# Substitutions in a minibinder against a DUF3617 family protein

The starting design was an 80-residue, three-helix minibinder that lay against its target, a DUF3617 family protein from Pseudomonadota, mainly through its first helix.

Target sequence: MTKWLLLSTAATVACVSAADLSGDPSGLWKSVPAIYKIHSGIVADRTAPTAKDRKLTVHIDGKAAKELFDSIGPDVPLTCGSEKGERERRRKGIYCAYDPQEVSAKSGPYLCWLGMNLITGEAETTISC

Starting design: GMSEEEIIREALEFLKKKFQKYKLMVPAYLTIPEMLERLRPALKRYFKSKGITENVEELIEKVMERFKREHKEELERLSQ

Backbone model:
């Protein structure tokens, strides 16, 4: 009975671009622990969404963050990072970091944030740095 | 070298940048006290990278106290 309900999410077909893809290329569904906020302004300010400013930010770490980081190369100059060995990658609405000093990420040092404008439906950066 | 005040001011600029990045993580993974405690080893790495090896623990405490004072309102808001 329950297997009939597992197909509820049409994934947007990920456009495989010229980006360097070095993670697992299987294309299978994978589970990811994630947290999110629905907010206004930038995600770090903790401001409530409004009728005219409503955004989603999703934060992921671990293997999924590493796969996303690997998929959106190349590296860009640091804007959030400040220490030797830190790396950053960006696409519209996507920010990923590699932070070798950050040990709280139990699945390794990769961290990503995905932002979307919920009024327009478009990817949008929600990170101030 | 640099005077102690110049050392503290540069360390505060480094700490502000670490704080902006850690604020991205505070929602579910870090409380504000946990974030503040991560700033201490970050300062220790910073001072090592600058070749500052004397009185490091005293400098860390001075920078942390000044940082907390200068960002008091923001830290209180983020704690709610």

On helix 1, binder K18 formed a salt bridge with target E83, and binder K21 did so with target E86 and D99. Further along, binder L24 and M25 covered the target's hydrophobic L111, W113 and I127. From helix 2, binder R38 and R45 paired with target E102 and E83 respectively, while the end of helix 3 hydrogen-bonded to the target loop at D45 and R46.

All structures and effects described here came from comparing computed predictions, not from measurements. Each variant was made from the running best, initially the starting design.

## 1. F14G/L78F

For the F14G/L78F variant, the predicted strength of binding shrank. Binder F14 had rested against target S82 and E83, whereas glycine only grazed S82. Binder F78 kept the leucine's contacts with target R46. Losing the ring at position 14 was therefore the likelier cause, and neither substitution was kept.

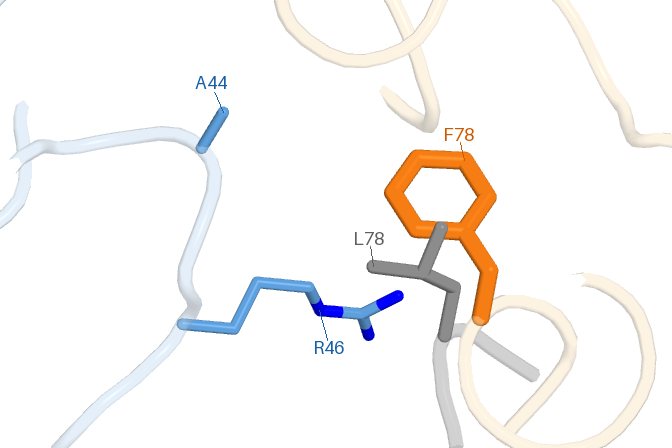
L78F beside target A44 and R46, with the old side chain in gray, the new one in orange and target residues in blue. Here and below, any dashes link polar atoms that lie close in one sampled model; the text follows the consensus of the predictions, so the two can differ.

## 2. Y29T/L30G

Our calculations indicated that Y29T/L30G favored complex formation with the target. Binder Y29 had leaned on target H59, but threonine found no lasting partner, and position 30 had none before or after. Elsewhere, binder Q20 gained contact with target C129, among other shifts. The contacts did not clearly explain the improvement. This variant became the running best.

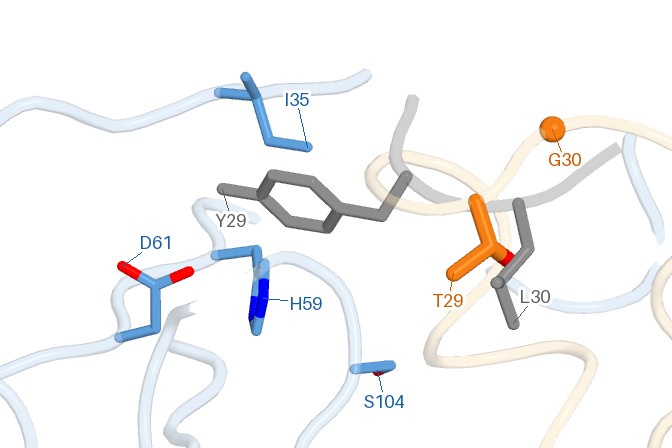
Y29T/L30G with target I35, H59, D61 and S104.

## 3. K17L/L78E

The modelled grip of the K17L/L78E variant on the target loosened. Binder position 17 moved from target C80 to S82. Binder E78 gained a salt bridge with target R46 but lost the backbone hydrogen bond to it, and neighboring binder R77 lost its bond to target D45. The new charge pair apparently did not offset the other changes, and the variant was dropped.

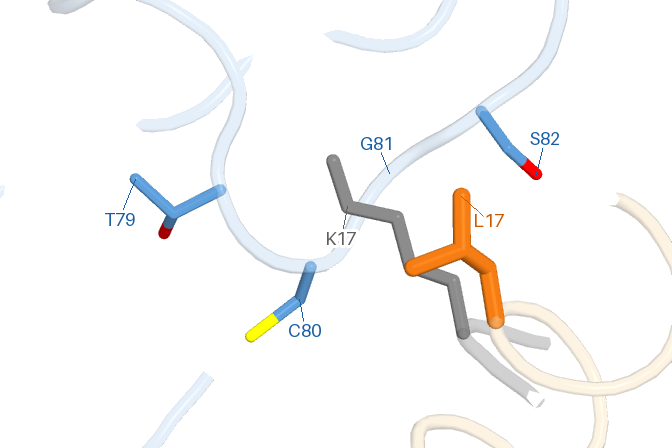
K17L with target T79, C80, G81 and S82.

## 4. P27D/P41A

With P27D/P41A present, the binder's hold on the target was predicted to tighten. Binder P27 had only brushed target I35, whereas aspartate formed salt bridges with target K37 and R46 and lay against A44. Binder position 41 had no stable contact in either form. Placing an acid between basic side chains probably accounted for the gain, and both substitutions were carried forward.

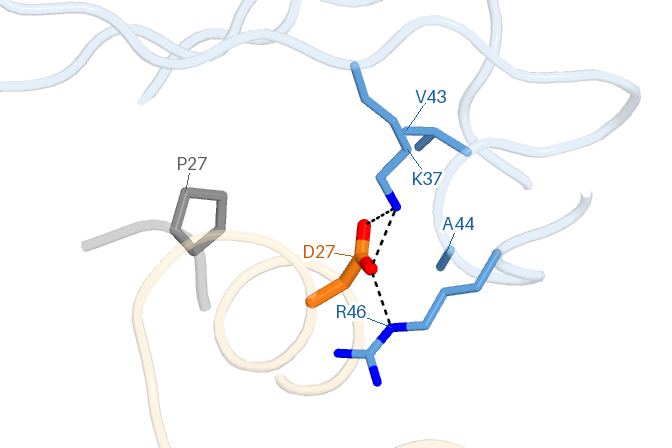
P27D with target K37, V43, A44 and R46, the old binder superimposed on the new pose.

## 5. R9E/K21F

For the R9E/K21F variant, the computed strength of binding grew. Binder position 21 gave up its salt bridges with target E86 and D99, kept touching C80, and settled its new ring against A97, L111 and W113. Binder position 9 stayed out of the interface. Burying nonpolar surface plausibly repaid more than the lysine's charge pairs, which must compete with water. This variant became the running best.

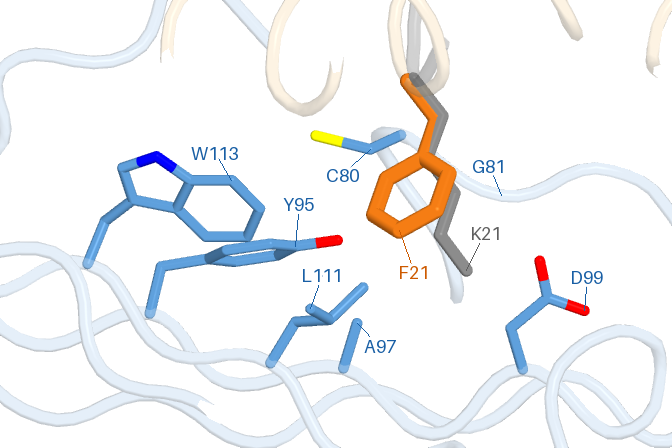
K21F with target C80, G81, Y95, A97, D99, L111 and W113.

## 6. M25F/Q80D

Our calculations indicated that M25F/Q80D disfavored complex formation. Binder M25 had touched target L111, and phenylalanine also reached H59 and W113. Binder position 80 remained at the fringe of target R46, while binder Q20 lost target C129. The rigid ring may have fitted less comfortably than flexible methionine despite its wider reach. The pair was discarded.

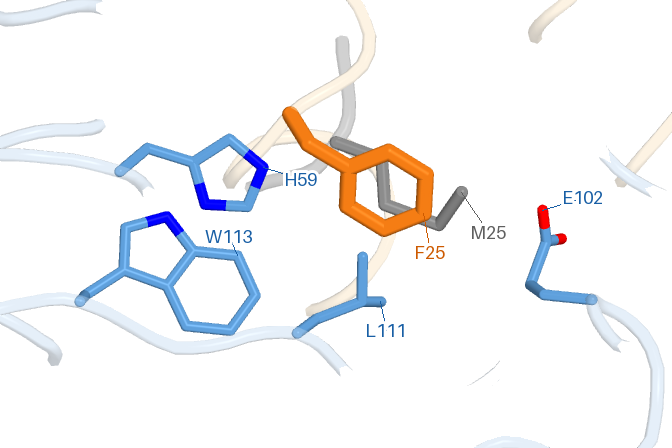
M25F with target H59, E102, L111 and W113.

## 7. Y22D/R77Y

The predicted grip of the Y22D/R77Y variant loosened sharply. Binder Y22 had skimmed target D99, and aspartate made no lasting contact. Binder Y77 kept the backbone hydrogen bond to target R46 and added packing against it. An extra acid near an acidic target surface may have been costly, though the contacts did not explain so large a drop. Neither substitution was kept.

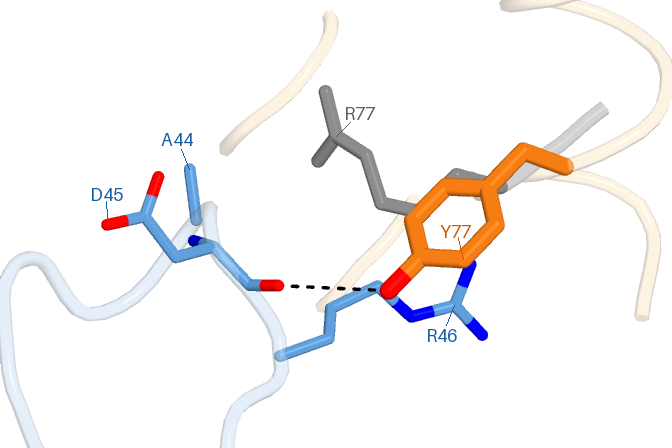
R77Y with target A44, D45 and R46.

## 8. R77N/Q80R

With R77N/Q80R present, the binder's computed hold stayed about the same. Binder N77 preserved the backbone hydrogen bond to target R46 and also bonded to the backbone of D45. Binder R80 made a backbone hydrogen bond to target R46, which glutamine had hardly reached. These additions brought no evident benefit, so the running best stood.

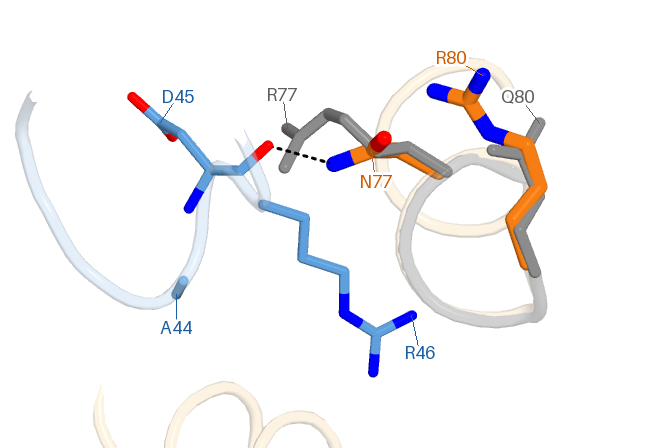
R77N/Q80R with target A44, D45 and R46.

## 9. F21Y/D27G

For the F21Y/D27G variant, the expected strength of binding shrank. Binder Y21 hydrogen-bonded to target D99 and still touched C80, but left A97, L111 and W113. Binder G27 lost the salt bridges with target K37 and R46. Either loss could have explained the decline, and the variant was set aside.

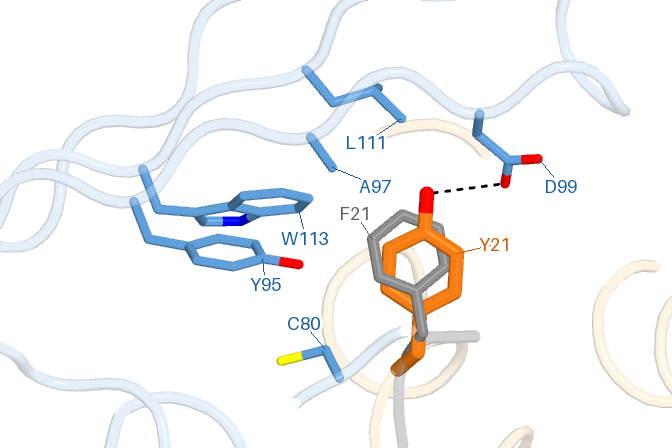
F21Y with target C80, Y95, A97, D99, L111 and W113.

## 10. I7L/I32V

Our calculations indicated that I7L/I32V was roughly neutral toward complex formation. Neither binder position made stable contact with the target before or after, and both remained aliphatic, which was consistent with little change. The running best was retained.

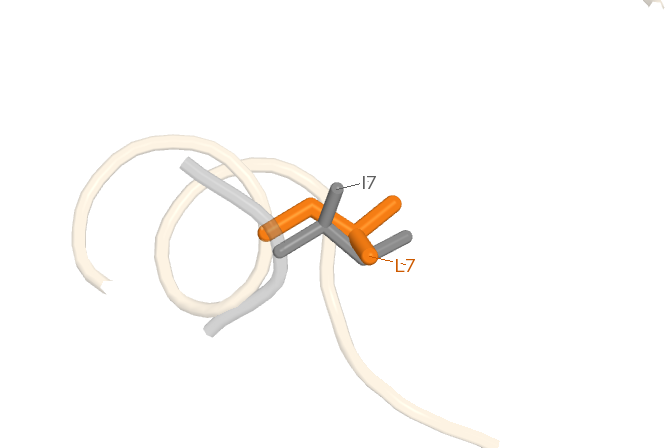
I7L, with no target residue near enough to be drawn.

## 11. K18E/S79D

The modelled grip of the K18E/S79D variant loosened greatly. The binder could no longer be placed reliably, so its new contacts were unknown. Binder K18 had formed salt bridges with target E83 and E86, whereas binder S79 had scarcely met target R46. Repulsion from reversing the charge at position 18 was the likelier cause. The variant was rejected.

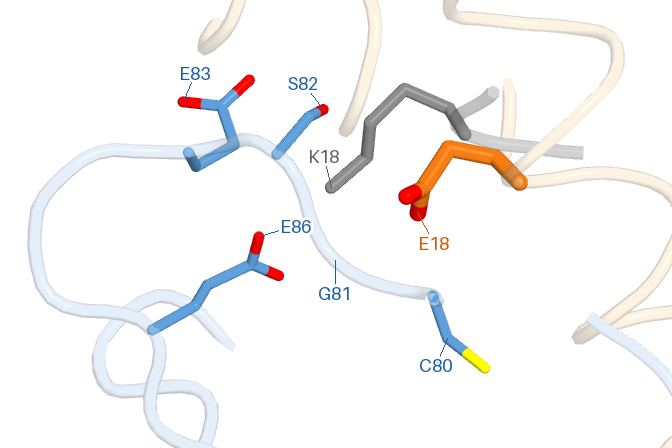
K18E with target C80, G81, S82, E83 and E86.

## 12. D27P/Y46H

With D27P/Y46H present, the binder's hold was predicted to loosen markedly. Restoring proline at binder position 27 exchanged the salt bridges with target K37 and R46 for nonpolar contact with I35. Binder position 46 had no stable target partner either way. This again suggested that the aspartate mattered, although Y46H could have affected the binder's fold. Neither substitution was kept.

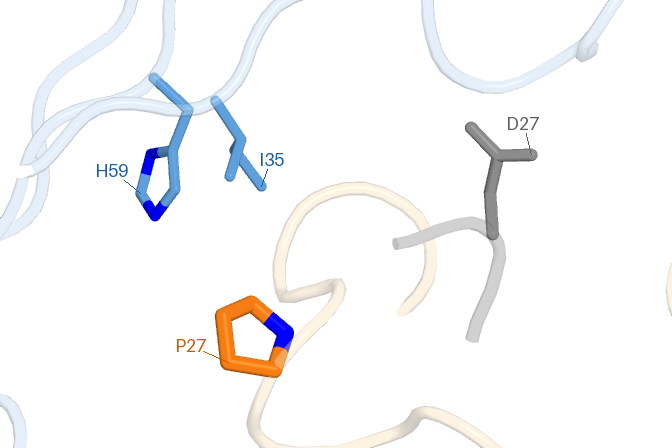
D27P with target I35 and H59, the old binder superimposed on the new pose.

## 13. F21M/R45L

For the F21M/R45L variant, the predicted strength of binding fell steeply, and no dependable arrangement of the complex emerged. The substitutions removed the binder ring that had sat against target C80, A97, L111 and W113, along with the arginine that had engaged target E83 and Q101. Their effects could not be separated, and the variant was dropped.

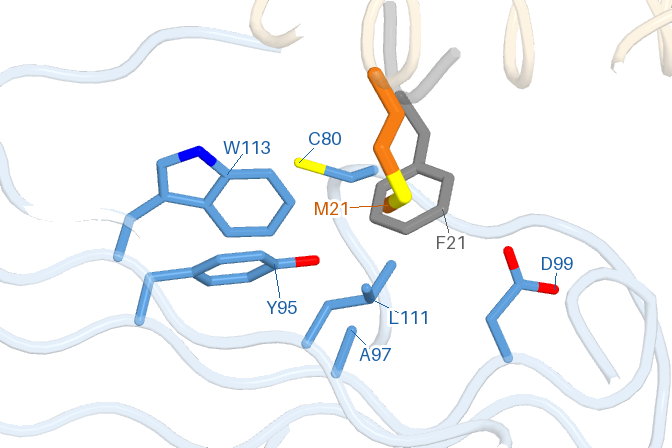
F21M with target C80, Y95, A97, D99, L111 and W113.

## 14. R45Y/R77H

Our calculations indicated that R45Y/R77H strongly disfavored complex formation. The binder's placement was too uncertain to read contacts from. Tyrosine lacked the charge behind binder R45's salt bridge with target E83, while binder R77 had contributed only a backbone hydrogen bond to target R46. Position 45 was a plausible cause, but an aromatic residue at 77 had also accompanied the large drop in variant 7. The running best stood.

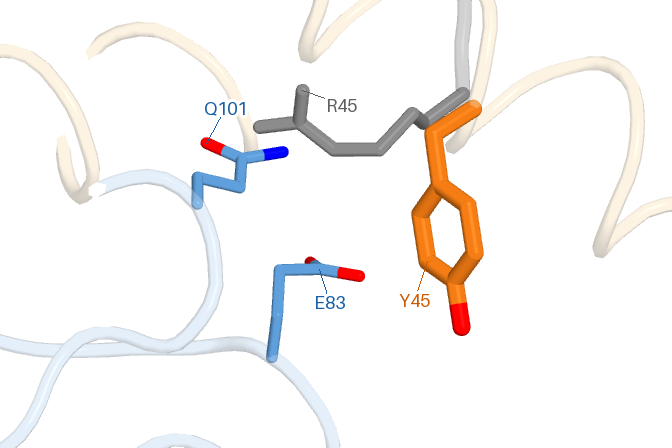
R45Y with target E83 and Q101.

## 15. K17T/R45P

The computed grip of the K17T/R45P variant loosened severely. Binder K17 had lain against target S82, whereas threonine only grazed C80. Binder P45 lost the arginine's links to target E83 and Q101, and proline may also have distorted helix 2. A new salt bridge from binder R38 to target D99 did not compensate, and the pair was discarded.

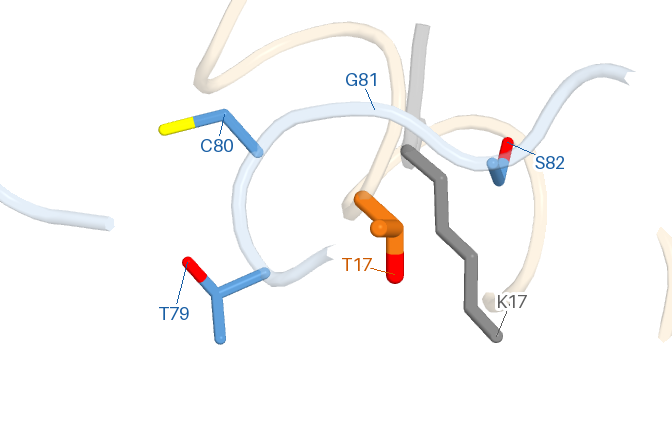
K17T with target T79, C80, G81 and S82.

## 16. L24Y/L78R

With L24Y/L78R present, the binder's predicted hold was about unchanged. Binder Y24 kept target W113 and I127, reached I42, V43, A44 and C129, and hydrogen-bonded to the backbone of S128. Binder R78 added a hydrogen bond to the backbone of target A44 but brought positive charge close to target R46. Gains and costs may have cancelled, and the variant was not adopted.

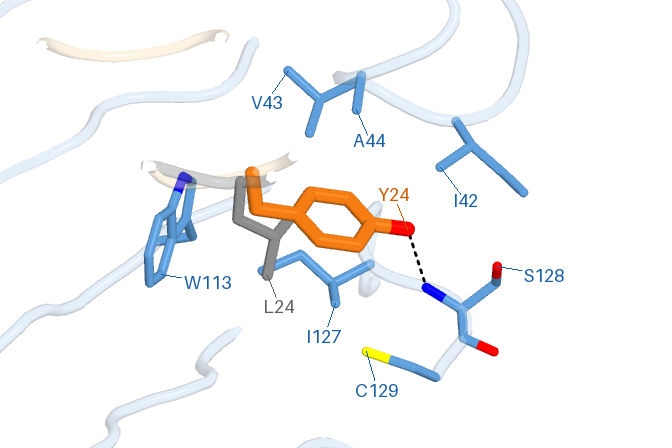
L24Y with target I42, V43, A44, W113, I127, S128 and C129.

## The best design and what the target wants

Variant 5 was the best overall. It carried R9E/K21F/P27D/Y29T/L30G/P41A and was predicted to bind far better than the starting design, with a confidently modelled interface.

Final design: GMSEEEIIEEALEFLKKKFQFYKLMVDATGTIPEMLERLRAALKRYFKSKGITENVEELIEKVMERFKREHKEELERLSQ

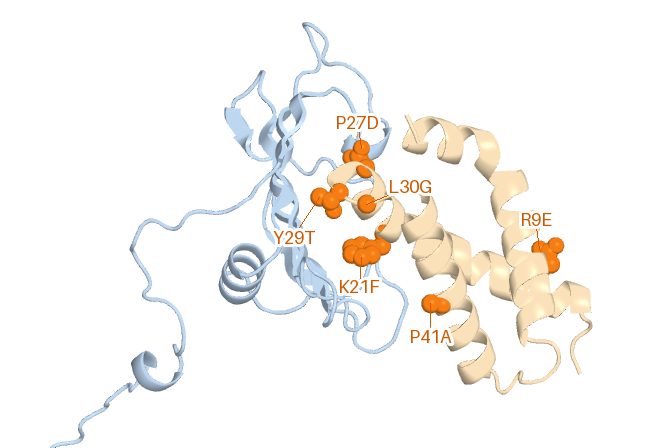
The whole final complex, with the target in pale blue, the binder in pale orange and side chains that differ from the start as orange spheres.

Because substitutions came in pairs, the role of each position remained an inference. The predictions favored a hydrophobic center on binder helix 1: phenylalanine at 21 against target C80, A97, L111 and W113, supported by binder L24 and M25. Around it they favored complementary charges, with aspartate at binder position 27 facing target K37 and R46, lysine at 18 facing target E83 and E86, and arginine at 45 facing target E83 and Q101. Binder R38 paired with target E102 but was never varied.

The predictions disfavored variants that placed acids at binder positions 18 or 22, replaced binder F14, K17, F21, D27 or R45, or put phenylalanine at 25. At the end of helix 3, they favored keeping the backbone hydrogen bonds to target R46, and variants that added contacts there showed no computed gain.